# Fitting a minibinder to a bacterial HEAT repeat protein

The surface this minibinder covered lay near the start of its target, a bacterial HEAT repeat domain-containing protein. Short helices supplied a patch of valine, isoleucine and leucine side chains. A loop carrying histidine, glutamine and aspartate bordered one end, while the chain's opening methionine and a serine-bearing loop bordered the other. The 71-residue binder laid two helices across this surface.

Target sequence: MDRRNVKNIIDALAIHQDPDSIRVLNEVGTNSSIDEVREMTSRALVKKNVHDSLEVVISNQGKGINDLSTLVAMSTINELLALEDKTEAIKILEDTVENHSEEVVRDNARSVKALMALSC

Starting binder sequence: NNAADESPAERREYRRIFTAFRRTAIKMIRKYRRKLKKYRHGSKKLRRFIRRYLRIAQEILRNIDEGLAQL

At each step, a script made one substitution in the running best, and the variant was ranked against that design. All structures and outcomes here were predicted by a model, with no experimental check.

## The histidine loop and the hydrophobic centre

The binder with glutamate in place of Tyr53 was predicted to be a stronger hit than the starting design. On the second helix, the tyrosine had rested against the target's His16 and hydrogen-bonded to it through the binder's backbone. Glutamate kept both interactions and added hydrogen bonds to His16 and to the backbone of the target's Gln17, so its carboxylate probably suited this polar loop better. Elsewhere, the binder's Ala20 and Tyr32 settled against the target's Val28 and Asp18, respectively. Glu53 was carried forward.

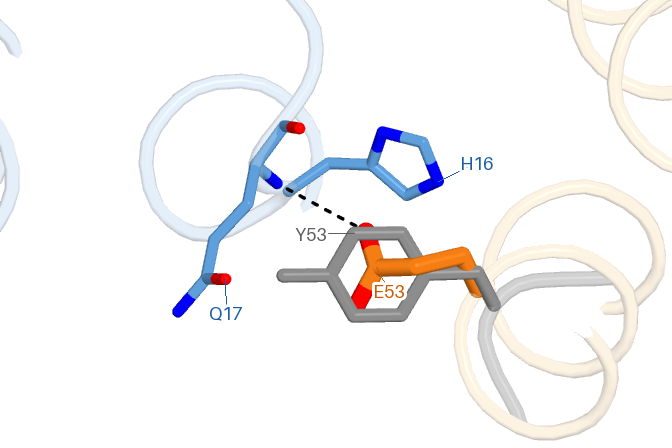
Glutamate (orange) in place of Tyr53 (gray), with the target's His16 and Gln17 in blue. Only one of the repeated predictions is pictured each time, with dashes for its possible hydrogen bonds; the description keeps to bonds found in a majority of the models.

For the variant with leucine in place of Phe21, predicted affinity fell relative to the running best. From the first helix, the phenylalanine ring had reached the target's Ile9, Ile10, Leu13, Val24, Leu25 and Val28. Leucine reached only the valines, suggesting that it was too small to span this hydrophobic patch. Phe21 stayed.

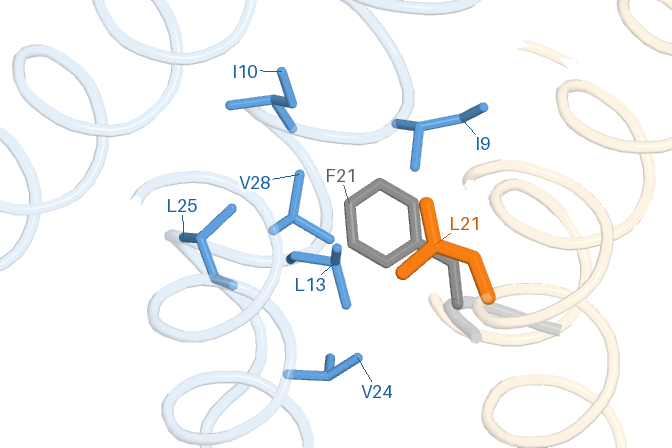
Leucine in place of Phe21, among the target's Ile9, Ile10, Leu13, Val24, Leu25 and Val28.

Further along the first helix, glutamine in place of Met28 did not appreciably alter predicted binding. Methionine had lain against the target's His16, Asp18 and Ser21, and glutamine formed hydrogen bonds to each. Some other contacts disappeared, including the salt bridge from the binder's Lys31 to the target's Asp20. Those losses, or the cost of drawing an amide out of water, may have offset the new bonds. Met28 was retained.

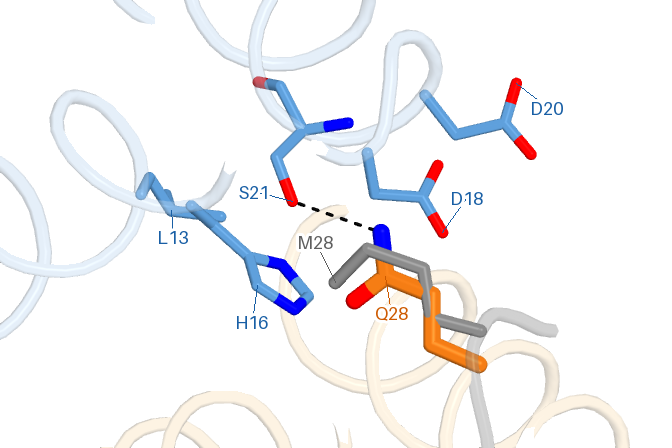
Glutamine in place of Met28, near the target's His16, Asp18 and Ser21.

## Around the target's N-terminus

With leucine in place of Gly67, computed binding came out about equal to the running best. This glycine, late in the second helix, had only grazed the target, whereas leucine lay against its Met1, Asn5, Val6 and Ile9. However, the binder's Phe18 lost the target's Met1, and its Phe21 lost the target's Ile9 and Ile10. The substitution seemed to trade one set of contacts for another, and it was not kept.

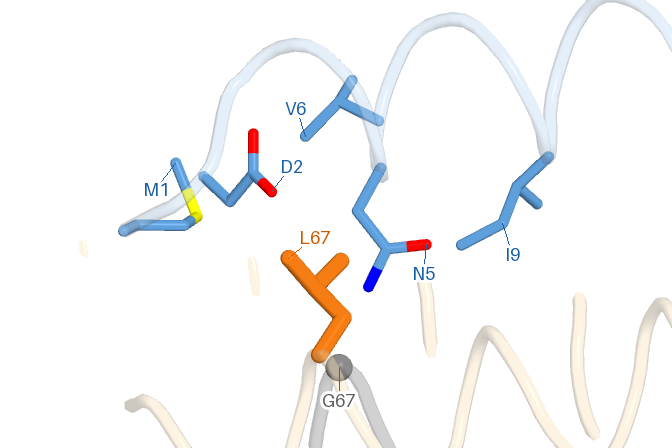
Leucine in place of Gly67, with the target's Met1, Asn5, Val6 and Ile9.

Arginine in place of the same Gly67 was predicted to lower affinity. It made little contact itself, and the target's Met1 lost a backbone hydrogen bond to the binder's Glu6, along with contacts to the binder's Phe18 and Leu71. Like leucine, arginine appeared to disturb its neighbours, but it offered almost nothing in return. Gly67 remained.

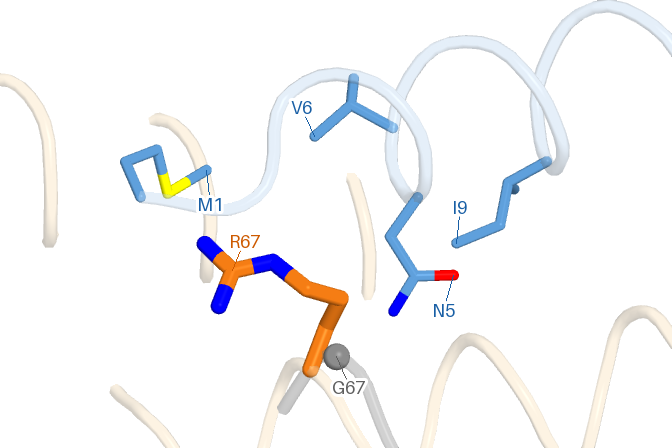
Arginine in place of Gly67, with the target's Met1, Asn5, Val6 and Ile9.

The binder with valine in place of Gln70 was modelled as a comparable hit to the running best. At the end of the second helix, glutamine had only brushed the target's Met1, Asp2 and Asn5, and valine brushed Met1 alone. There was apparently little to lose, and valine was not adopted.

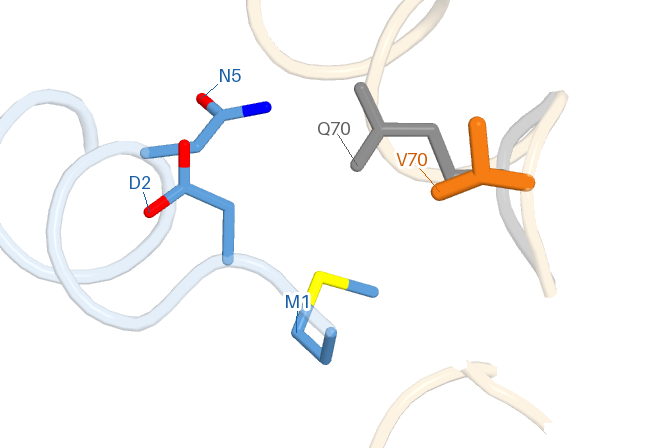
Valine in place of Gln70, near the target's Met1, Asp2 and Asn5.

For the variant with leucine in place of Asn63, predicted affinity stayed level. Leucine preserved this second-helix position's contact with the target's Ile9 and added one with Asn8. A hydrocarbon side chain probably gained little from meeting a polar amide, and the running best kept Asn63.

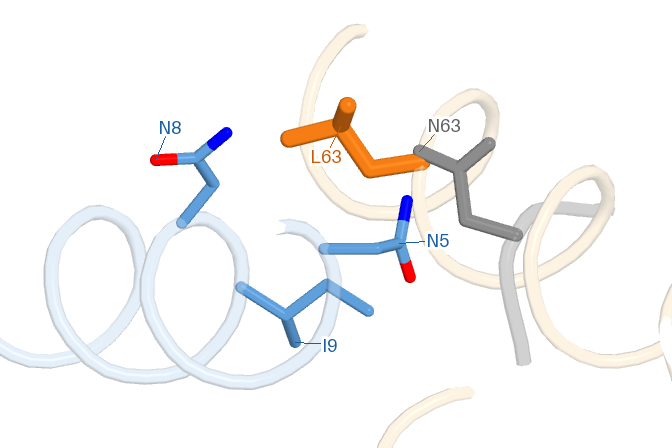
Leucine in place of Asn63, beside the target's Asn5, Asn8 and Ile9.

Tyrosine in place of Gln70 left predicted binding essentially unchanged. Despite its size, the ring only skimmed the target's Met1 and Asp2, much as glutamine had. Like valine, it found no close partner here and was set aside.

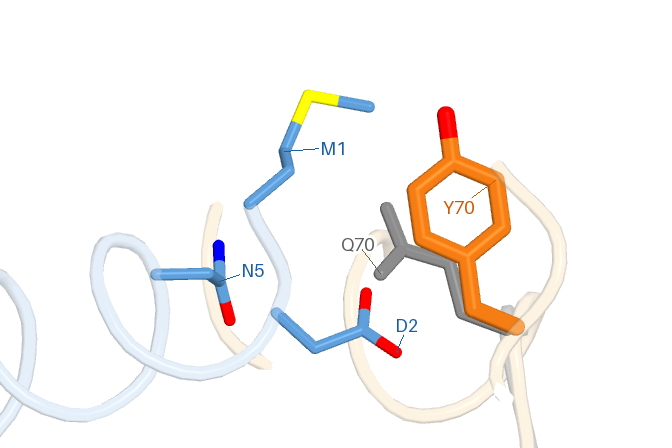
Tyrosine in place of Gln70, near the target's Met1, Asp2 and Asn5.

With phenylalanine in place of Tyr14, modelled binding roughly matched the running best. Early in the first helix, tyrosine had nestled against the target's Met1, Val6, Ile34 and Val37. Phenylalanine held all of these and also reached Arg3, which suggested that the hydroxyl was dispensable. Tyr14 stayed in the design.

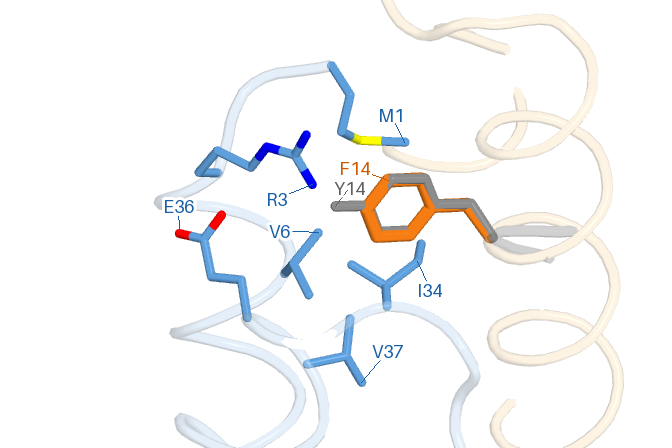
Phenylalanine in place of Tyr14, among the target's Met1, Arg3, Val6, Ile34 and Val37.

## The two ends of the interface

Tyrosine in place of Phe49 was predicted to preserve affinity. Either ring, projecting from the second helix, made only glancing contact with the target's Gln17. The added hydroxyl picked up no hydrogen bond to the target, and the substitution was not carried forward.

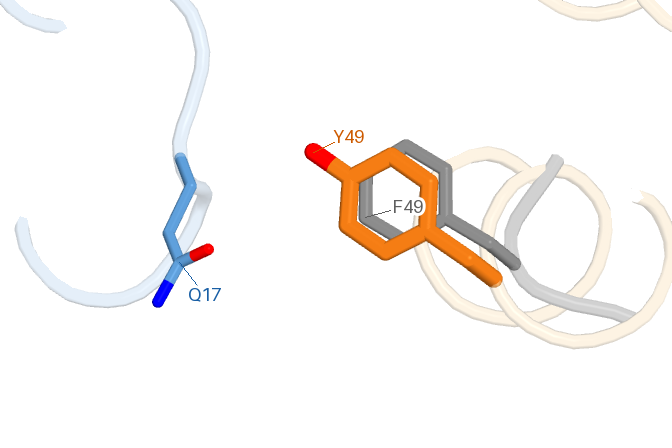
Tyrosine in place of Phe49, next to the target's Gln17.

The binder with leucine in place of Glu6 was a comparable hit in the predictions. From the binder's opening loop, glutamate had touched the target's Met1 and hydrogen-bonded to its backbone. Leucine gave up the bond and most of the contact, implying that this peripheral link mattered little by itself. The running best was unchanged.

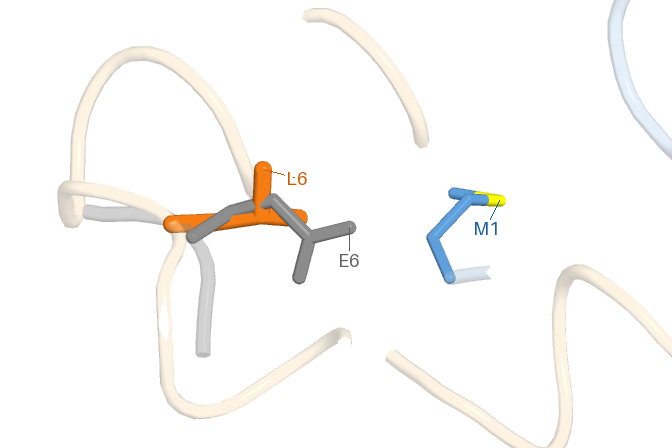
Leucine in place of Glu6, next to the target's Met1.

For the variant with methionine in place of Tyr14, computed affinity held level. Methionine kept contact with the target's Met1 and Val6 but let go of Ile34 and Val37. Taken with the phenylalanine result, this suggested that a hydrophobic side chain reaching the first pair was sufficient. Tyr14 was again retained.

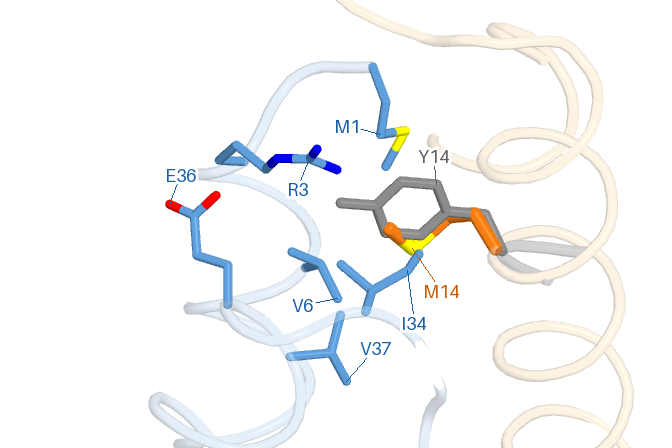
Methionine in place of Tyr14, with the target's Met1, Val6, Ile34 and Val37.

## Along His16 and the neighbouring aspartates

On the second helix, valine in place of Ile56 made no clear difference to predicted binding. Both branched side chains leaned on the target's His16, so isoleucine's extra carbon seemed unnecessary for that contact. Ile56 stayed.

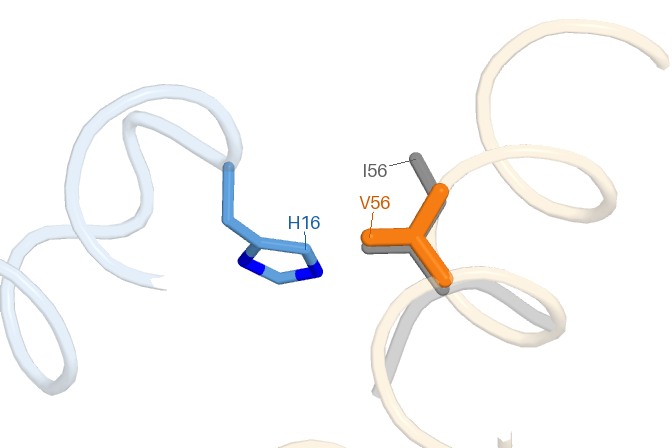
Valine in place of Ile56, beside the target's His16.

With leucine in place of Lys31, predicted binding came out far weaker than for the running best. Lysine had extended from the first helix to form salt bridges with the target's Asp18 and Asp20. Leucine, shorter and uncharged, made no lasting contact with the target. The large drop most likely came from depriving this acidic patch of a positive partner, and Lys31 was kept.

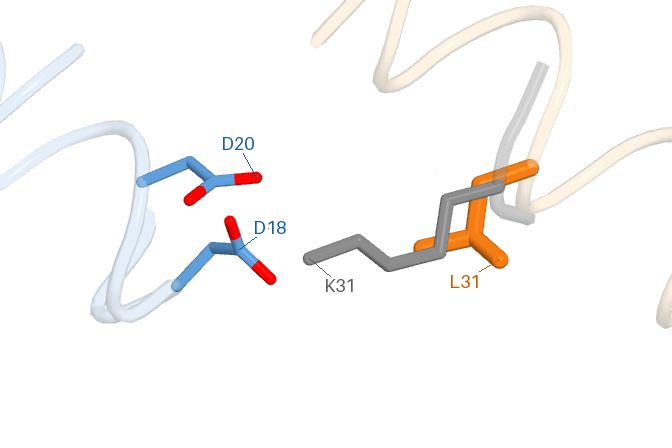
Leucine in place of Lys31, with the target's Asp18 and Asp20.

Lysine in place of the adjacent Tyr32 was predicted to leave affinity about the same. Tyrosine had lain against the target's His16 and Asp18 and hydrogen-bonded to the latter, while lysine found no consistent partner. The ring's contacts therefore looked expendable, and placing a positive charge near an aspartate did not guarantee a salt bridge. The substitution was not taken up.

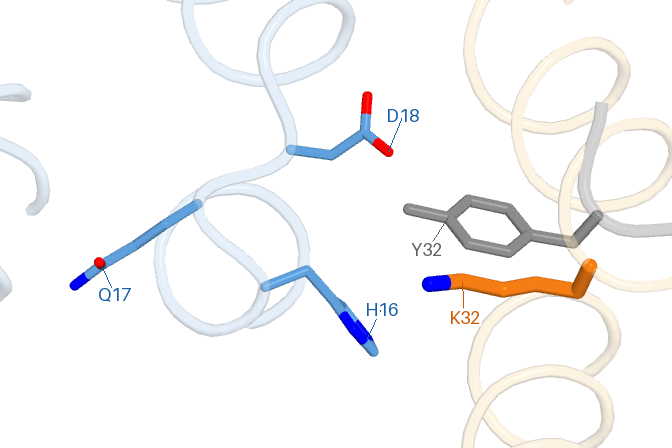
Lysine in place of Tyr32, near the target's His16, Gln17 and Asp18.

## Across Val28 and Ile9

The binder with tyrosine in place of Arg16 was predicted to be on a par with the running best. This first-helix arginine had lain at the fringe of the target's Val28, Asn31 and Ser32, and tyrosine only grazed Val28. Neither engaged the surface closely, which probably explained the tie. Arg16 remained.

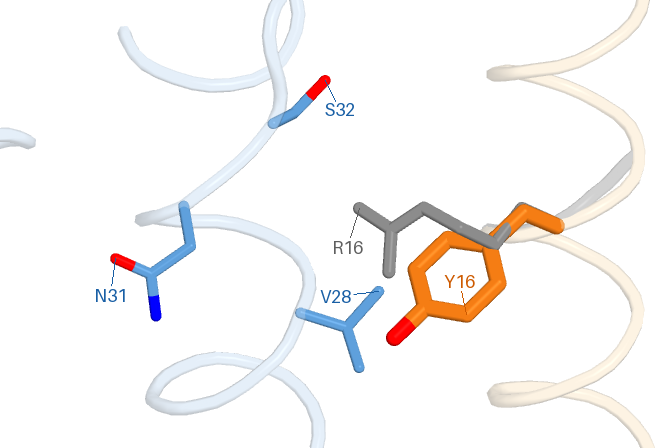
Tyrosine in place of Arg16, near the target's Val28, Asn31 and Ser32.

For the variant with isoleucine in place of Ala20, one helical turn along, expected affinity stayed level. The larger side chain met the target's Val28, just as alanine had, and reached nothing new. Contacts elsewhere were both gained and lost, with no evident net benefit, so Ala20 stayed.

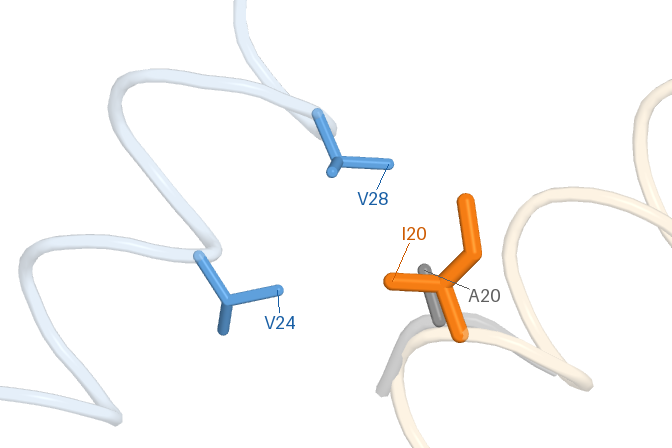
Isoleucine in place of Ala20, with the target's Val24 and Val28.

On the second helix, alanine in place of Ile64 boosted predicted binding. Isoleucine had pressed against the target's Ile9, which alanine hardly reached, so the local contacts did not explain the gain. Elsewhere, the binder's Phe18 gained the target's Asn5, and its Ile56 gained the target's Ala12 and Ile15, while its Tyr14, Phe21 and Thr24 each shed some contact. Removing bulk may have let the helices settle differently on the target. Ala64 joined Glu53 in the running best.

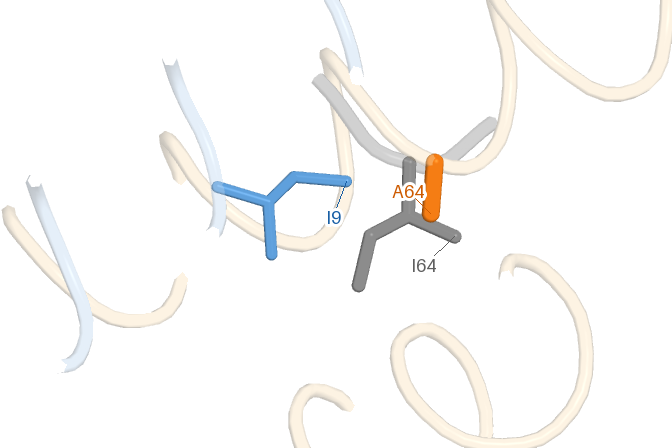
Alanine in place of Ile64, beside the target's Ile9.

With arginine in place of Phe21, predicted binding came out far weaker than for that updated running best. The ring had been seated among the target's Ile9, Leu13, Val24 and Val28. The arginine variant could not be placed reliably on the target, leaving no new contacts to interpret. A likely cause was the cost of burying a charge among hydrophobic side chains. Phe21 was kept.

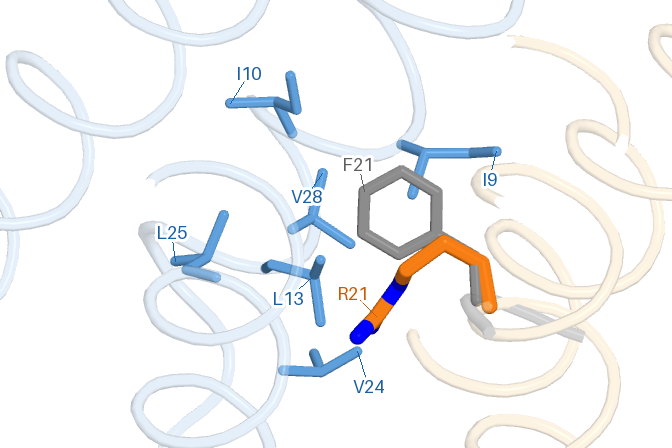
Arginine in place of Phe21, laid onto the earlier design's pose among the target's Ile9, Ile10, Leu13, Val24, Leu25 and Val28.

## The interface as a whole

The best design overall carried glutamate in place of Tyr53 and alanine in place of Ile64. It ranked far above the start in predicted binding, and its interface was modelled with confidence.

Final binder sequence: NNAADESPAERREYRRIFTAFRRTAIKMIRKYRRKLKKYRHGSKKLRRFIRRELRIAQEILRNADEGLAQL

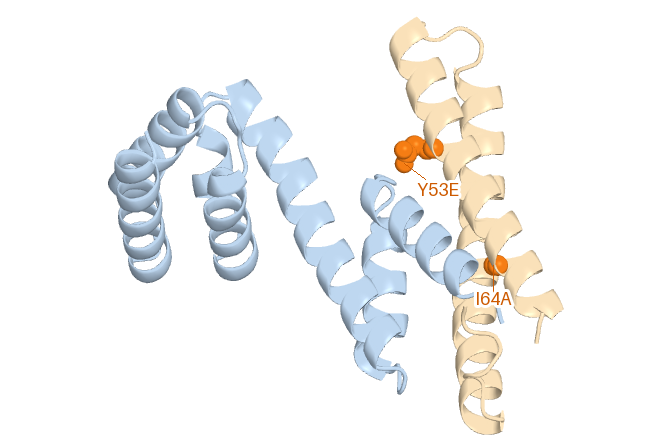
The whole final complex, with the target pale blue, the binder pale orange and the binder's Glu53 and Ala64 side chains as orange spheres.

The predictions favored a hydrophobic centre with well-placed charges beside it. Binder position 21 did best with a large aromatic ring against the target's Ile9, Leu13, Val24 and Val28. The binder's Ile17, Phe18 and Ile60 covered the same patch, though they were never varied. Position 31 called for a positive side chain within reach of the target's aspartates, probably Asp18 above all, since that salt bridge persisted in the final design. Position 53 favored glutamate, able to hydrogen-bond with the target's His16 and Gln17, and position 64 favored small alanine over bulky isoleucine.

Binder position 14 accepted the other hydrophobic side chains tried, and peripheral positions 6, 16, 49 and 70 tolerated substitution without benefit. Extra contacts alone were no promise of better predicted binding. The predictions argued against shrinking or charging the side chain at 21, replacing the lysine at 31 with a hydrophobic residue, and putting arginine at 67 beside the target's Met1.